A minibinder against a phage protein

The target is a phage protein.

Target sequence: MIKRLNVKKNVRLLGVQWNGANISECVSFCRYCHFSDGWMFIMFKENIIRLNKGDWIIALTDKEFTVINNETYQYLFDKPKDVENGGE

Starting binder sequence: QKFGKYIDEEEYNSKSNEDAELDVMKDLAKVIYRGEPEEELEEVAEEYLEAFKKRASPEEVQRMKNHIEFFRNRYRKLNQ

Co-folded model of the target and the binder:
């Protein structure tokens, strides 16, 4: 049975967009992220997901990551905020 | 006709070179995370590389070789 899911009011998700160059940022954000010979990809157990430029790595929890393209990101999320100390 | 143990010819012929290269990575990842013998990792790599050489440019073949080497190193790291 399909169910309507309601996100908890205080859920905040972190993500990083692969821009074709920010290797260190992506690898530091997601421990399953690898860069080899021009390819950015996530390797989680048996699964390989190759990222295209513009794709987002989203942390669902501290242990669970997913990849969505930029079009899906724009459908699901408002404008992103930088992660800063004490800021909004 | 089959290209060997791991590659389905019909499926392989319908794919782009990039998708075929991604398939070798997926099959190598299975070997690693299912705990298969290193000999199987090399058998997968050899079959894919021989098939890929028939359709891909030298540059694309070299990239596949580099990605296969990435997976060899990861396999060895997991075995200490």
């Amino acid at each position: 049975m399909i169910k309507r899911l309601n996100v908890k009011k205080n859920v905040r998700l972190l993500g990083v967009q692969w821009n074709g160059a920010n290797i260190s940022e992506c690898v530091s954000f997601c421990r399953y992220c690898h860069f080899s010979d021009g390819w950015m990809f996530i390797m989680f157990k048996e699964n390989i997901i190759r990222l295209n430029k513009g794709d987002w790595i989203i942390a669902l929890t501290d242990k669970e990551f997913t990849v969505i393209n930029n079009e899906t990101y724009q459908y699901l999320f408002d404008k992103p905020k930088d992660v800063e100390n004490g800021g909004e | 006709q089959k290209f060997g143990k791991y590659i389905d010819e019909e499926e392989y012929n319908s794919k782009s070179n990039e998708d075929a290269e991604l398939d070798v990575m997926k099959d190598l990842a299975k070997v690693i995370y299912r705990g298969e013998p290193e000999e199987e990792l090399e058998e997968v790599a050899e079959e894919y590389l021989e098939a890929f050489k028939k359709r891909a440019s030298p540059e694309e073949v070299q990239r596949m070789k580099n990605h296969i080497e990435f997976f060899r190193n990861r396999y060895r790291k997991l075995n200490q």

The structures and binding effects described here may be plausible, but all are computed and none is measured.

The first variant makes two changes in the binder's helix 2, M25W and R34H, and computed binding goes down sharply. In the starting design, M25 rests on the target's W39 and F41, while R34 forms a salt bridge with the target's E46. The variant has no reliably predicted placement. Crowding by tryptophan or loss of the charge pair could be responsible, and the starting design remains the running best.

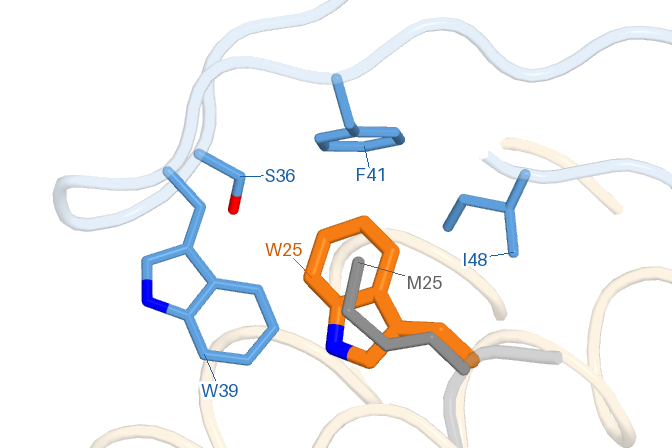
M25W beside target S36, W39, F41 and I48, with the old side chain gray, the new one orange and the target's residues blue. Only one of the repeated predictions is pictured each time, with dashes for its possible hydrogen bonds; the text counts only contacts that most of the models share.

M25Q, made alone, comes out far behind in the prediction. Glutamine is about as long as methionine, but it would bring a polar amide against the rings of target W39 and F41. No dependable complex emerges, which suggests that this patch needs a nonpolar partner.

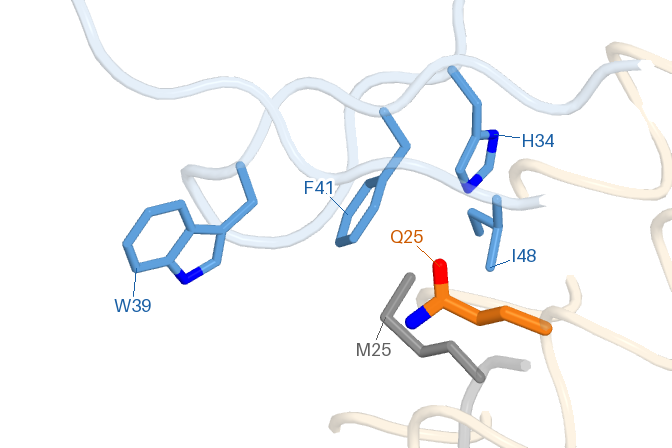
M25Q with target H34, W39, F41 and I48.

With K26R in helix 2 and N79Y in helix 4, computed binding goes up. Arginine keeps the lysine's contact with target I48 and adds a hydrogen bond to its backbone, and the binder's M25 now reaches I48 too. Binder position 79 has no lasting contact with the target before or after, so arginine is the likelier contributor, although the changes are not separated. Both are carried into the new running best.

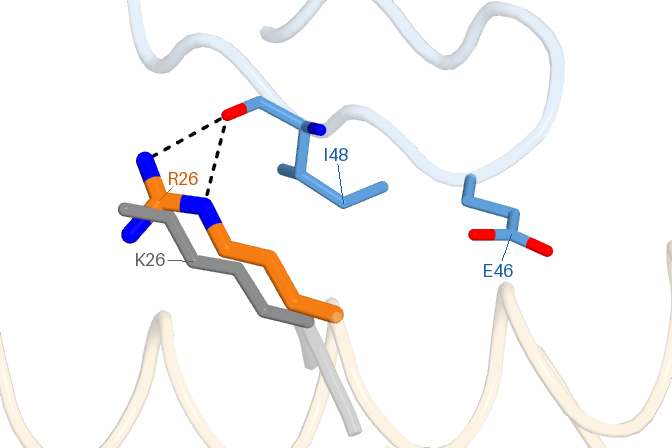
K26R with target E46 and I48.

F70R, in helix 4, sends computed binding steeply down. The phenylalanine lies across H34, S36 and F41 on the target's strands, and with arginine the model cannot place the binder with confidence. A flexible, charged chain is probably a poor substitute for a flat nonpolar ring on this surface.

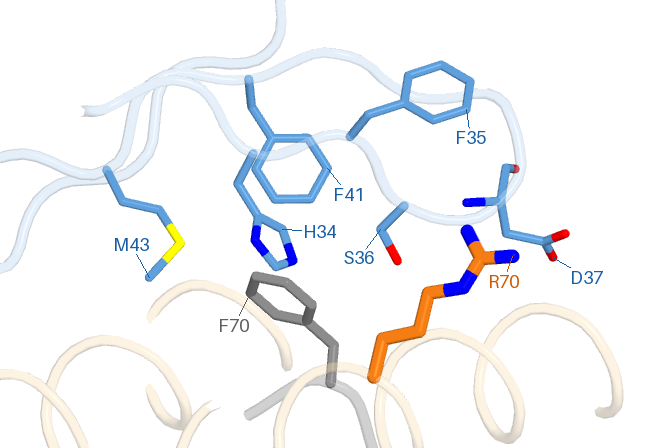
F70R among target H34, S36, F41 and M43.

A variant combining E21F and R34Q in helix 2 falls far behind in the prediction. In the running best, E21 touches target W39 and R34 pairs with target E46. Neutral glutamine cannot keep that salt bridge, and phenylalanine may fit badly beside W39, but the modelled complex is too uncertain to tell these causes apart.

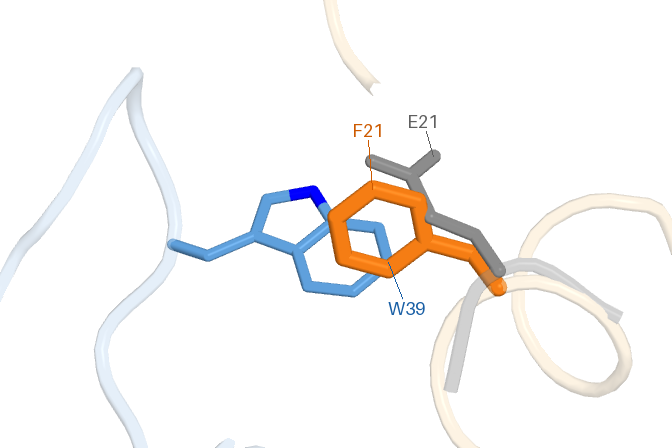
E21F near target W39, with the variant laid onto the earlier design's pose.

Computed binding also goes down sharply with R63A. This helix 4 arginine lies against target D37 and W39, and without it no convincing binding arrangement is found. Alanine is presumably too short to cover the tryptophan ring, and it removes a positive charge from beside the aspartate.

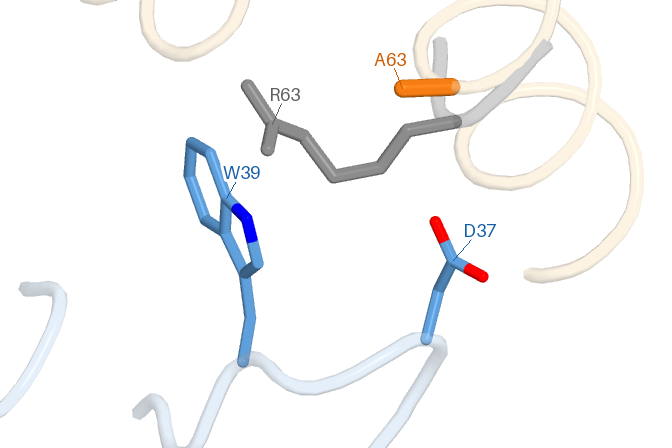
R63A with target D37 and W39.

R26Q leaves computed binding about level. Glutamine gives up the arginine's packing against target I48, but keeps the hydrogen bond to its backbone and adds another to the backbone of target E46. Donating hydrogen bonds thus seems to matter more here than carrying a charge. The running best retains arginine.

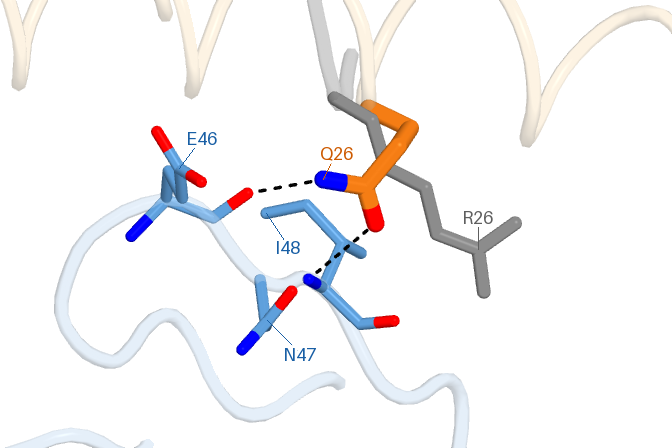
R26Q with target E46, N47 and I48.

The pair E21D, in helix 2, and F71L, in helix 4, comes out behind in the prediction. Aspartate still touches target W39, whereas leucine keeps the phenylalanine's contact with target M43 but no longer reaches I48. The binder's E18 and F70 also lose touch with target W39 and S36, respectively. The smaller side chains may loosen the fit, though neither change can be blamed alone.

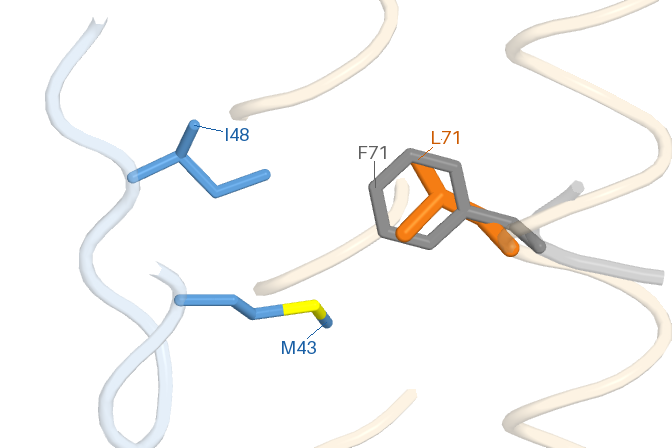
F71L with target M43 and I48.

With R26F, computed binding goes down by a wide margin. Arginine donates a hydrogen bond to the backbone of target I48, which a phenyl ring cannot do. The variant's position on the target is uncertain, but the result fits the idea that this strand needs a polar partner for its exposed backbone.

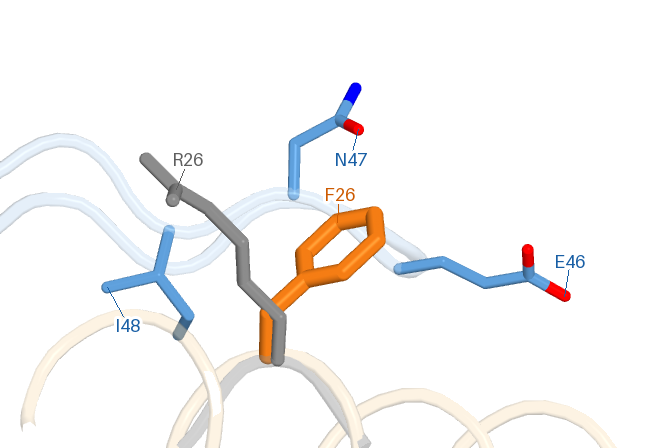
R26F near target E46, N47 and I48, with the variant laid onto the earlier design's pose.

A29K, in helix 2, comes out far behind in the prediction. Alanine sits against target E46 and I48. Lysine keeps those neighbours, reaches target M43 and hydrogen-bonds to the backbone of target K45, and the binder's F70 also gains contact with M43. However, the binder's M25 and R26 both stop packing against I48. The long side chain appears to disturb a close fit that is worth more than the added contacts.

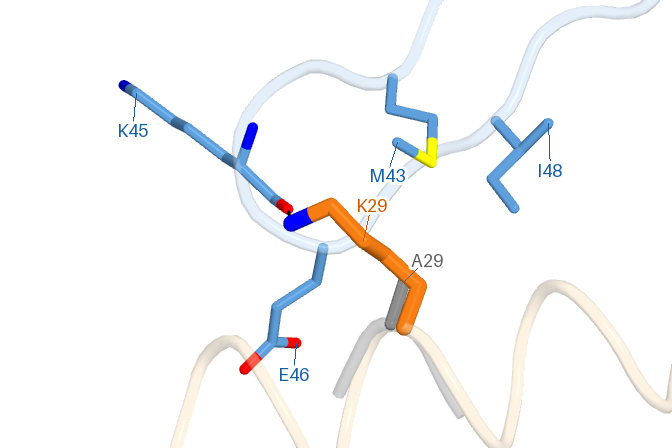
A29K among target M43, K45, E46 and I48.

F71W takes computed binding a long way down. Phenylalanine fits against the nonpolar side chains of target M43 and I48, while tryptophan yields no trustworthy complex. Its larger double ring probably exceeds the space available, so being aromatic is not enough.

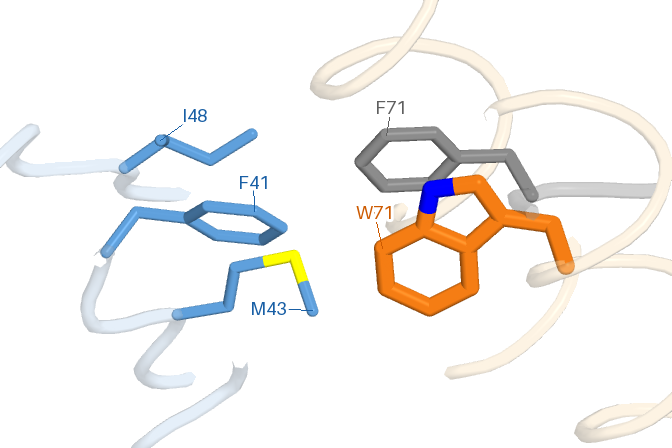
F71W with target F41, M43 and I48.

V24M, in helix 2, comes out ahead in the prediction and joins the running best. Neither valine nor methionine makes a persistent contact with the target, so the contacts do not explain the gain. An effect on the binder's own packing is one possibility.

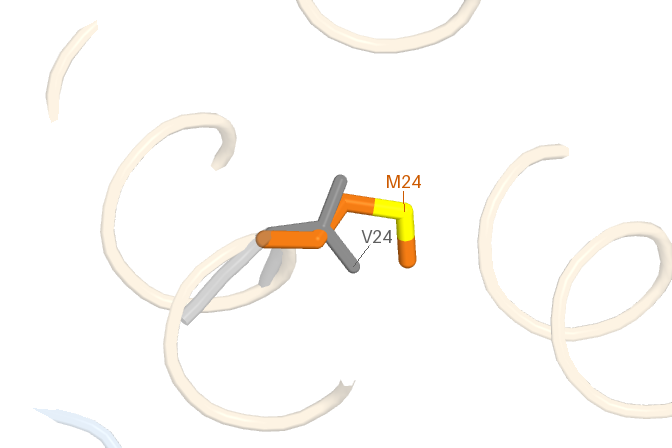
V24M, with no target residue close enough to be drawn.

When L22W in helix 2 accompanies F70N in helix 4, computed binding goes down heavily. In the running best, L22 meets target W39 and R50, and F70 covers target H34, S36, F41 and M43. The variant cannot be placed reliably. Extra bulk at the first site, a small polar group at the second, or both could spoil the fit.

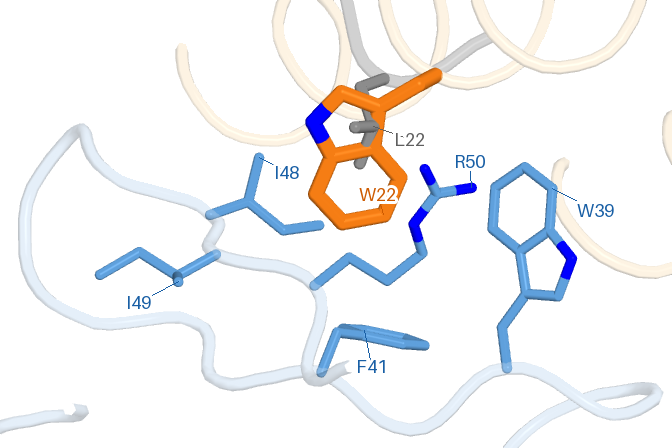
L22W among target W39, F41, I48, I49 and R50.

Computed binding goes up with R74Y, in helix 4. Arginine touches only target M43, whereas tyrosine lies against both M43 and H34, plausibly because a flat ring suits methionine and histidine neighbours. Elsewhere, the binder's R26 gains a hydrogen bond to target N47, its A29 reaches target M43, and its H67 meets target D37. The change is carried forward.

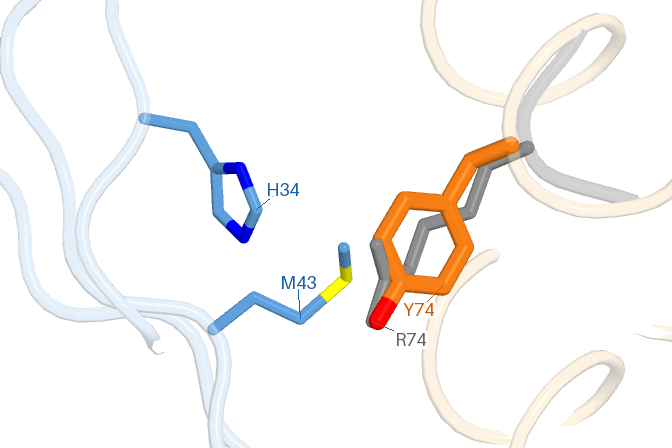
R74Y with target H34 and M43.

R26Q together with Y33V, both in helix 2, ends up behind in the prediction. Glutamine bonds to the backbone of target E46 and I48 and touches N47, but lacks the arginine's hydrogen bond to N47 and its packing against I48. Valine, like tyrosine, meets target K45 and E46, yet the binder's A29 loses target E46 and its F70 loses target M43. Since R26Q alone makes little difference in an earlier design, suspicion falls on the smaller valine, although arginine may matter more now that it bonds to N47.

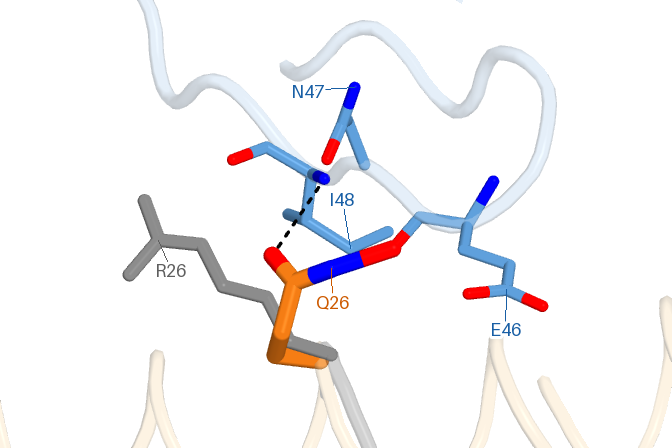
R26Q beside target E46, N47 and I48.

Two helix 4 changes, N66F and F71Y, bring computed binding far down. In the running best, N66 hydrogen-bonds to target D37 and F71 rests on target M43 and I48. Phenylalanine cannot supply that bond, and tyrosine would add a hydroxyl at a nonpolar site. With no credible complex predicted, either explanation remains open.

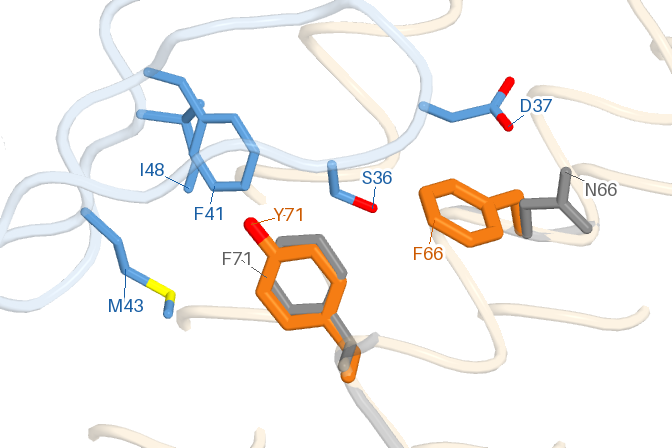
F71Y and N66F near target S36, D37, F41, M43 and I48, with the variant laid onto the earlier design's pose.

M25F comes out behind in the prediction. The ring touches target W39, F41 and I48, as methionine does, but the binder's R26 loses its hydrogen bonds to target N47 and the I48 backbone, and its F70 loses target M43. Taken with the glutamine and tryptophan variants, this suggests that the site needs a side chain that is slim and flexible as well as nonpolar.

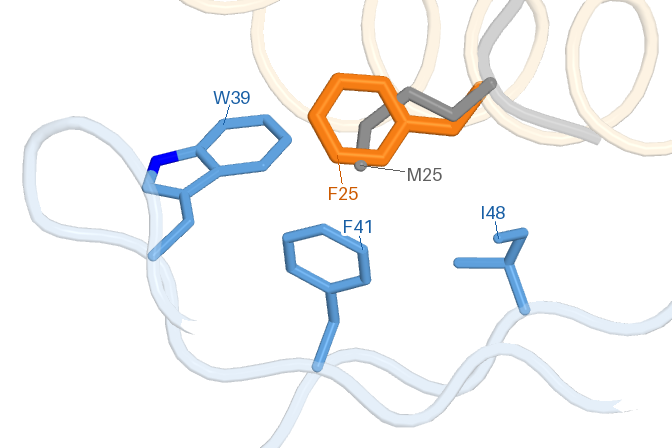
M25F with target W39, F41 and I48.

The overall best design carries V24M, K26R, R74Y and N79Y. It comes out far ahead of the start in the prediction, and its interface is modelled with confidence.

Final binder sequence: QKFGKYIDEEEYNSKSNEDAELDMMRDLAKVIYRGEPEEELEEVAEEYLEAFKKRASPEEVQRMKNHIEFFRNYYRKLYQ

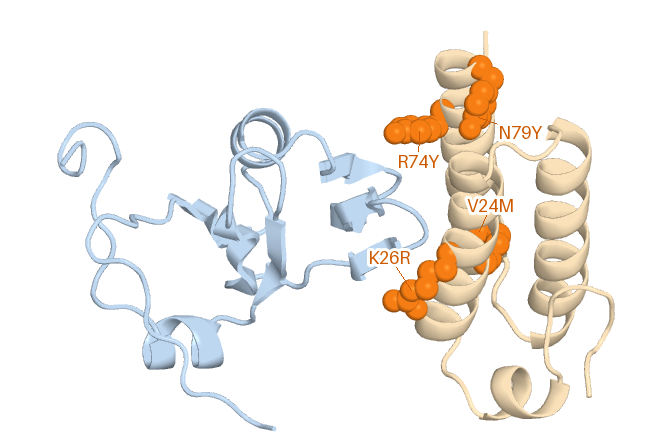
The whole final complex, with the target pale blue, the binder pale orange and the side chains that differ from the start as orange spheres.

The predictions favor a binder whose helices 2 and 4 cover the target's W39, F41, M43 and I48 with closely sized, mostly nonpolar side chains. On the binder, that means methionine at 25, a small alanine at 29, phenylalanines at 70 and 71, and tyrosine at 74 extending the cover over target H34. Methionine at binder position 24 helps without any steady contact.

Around this centre, they favor polar partners: a hydrogen-bond donor such as arginine at binder position 26 for the backbone of target I48, and arginine at 63 beside target D37 and W39. The best design also keeps its N66 bonded to target D37, its R34 paired with target E46, its L22 on target W39 and its Y33 against the target's K45 and E46, though none of these is tested alone. The changes to avoid, by these predictions, are polar or charged groups at binder positions 25 and 70, added bulk at 25, 29 or 71, a nonpolar ring at 26, and truncation at 63.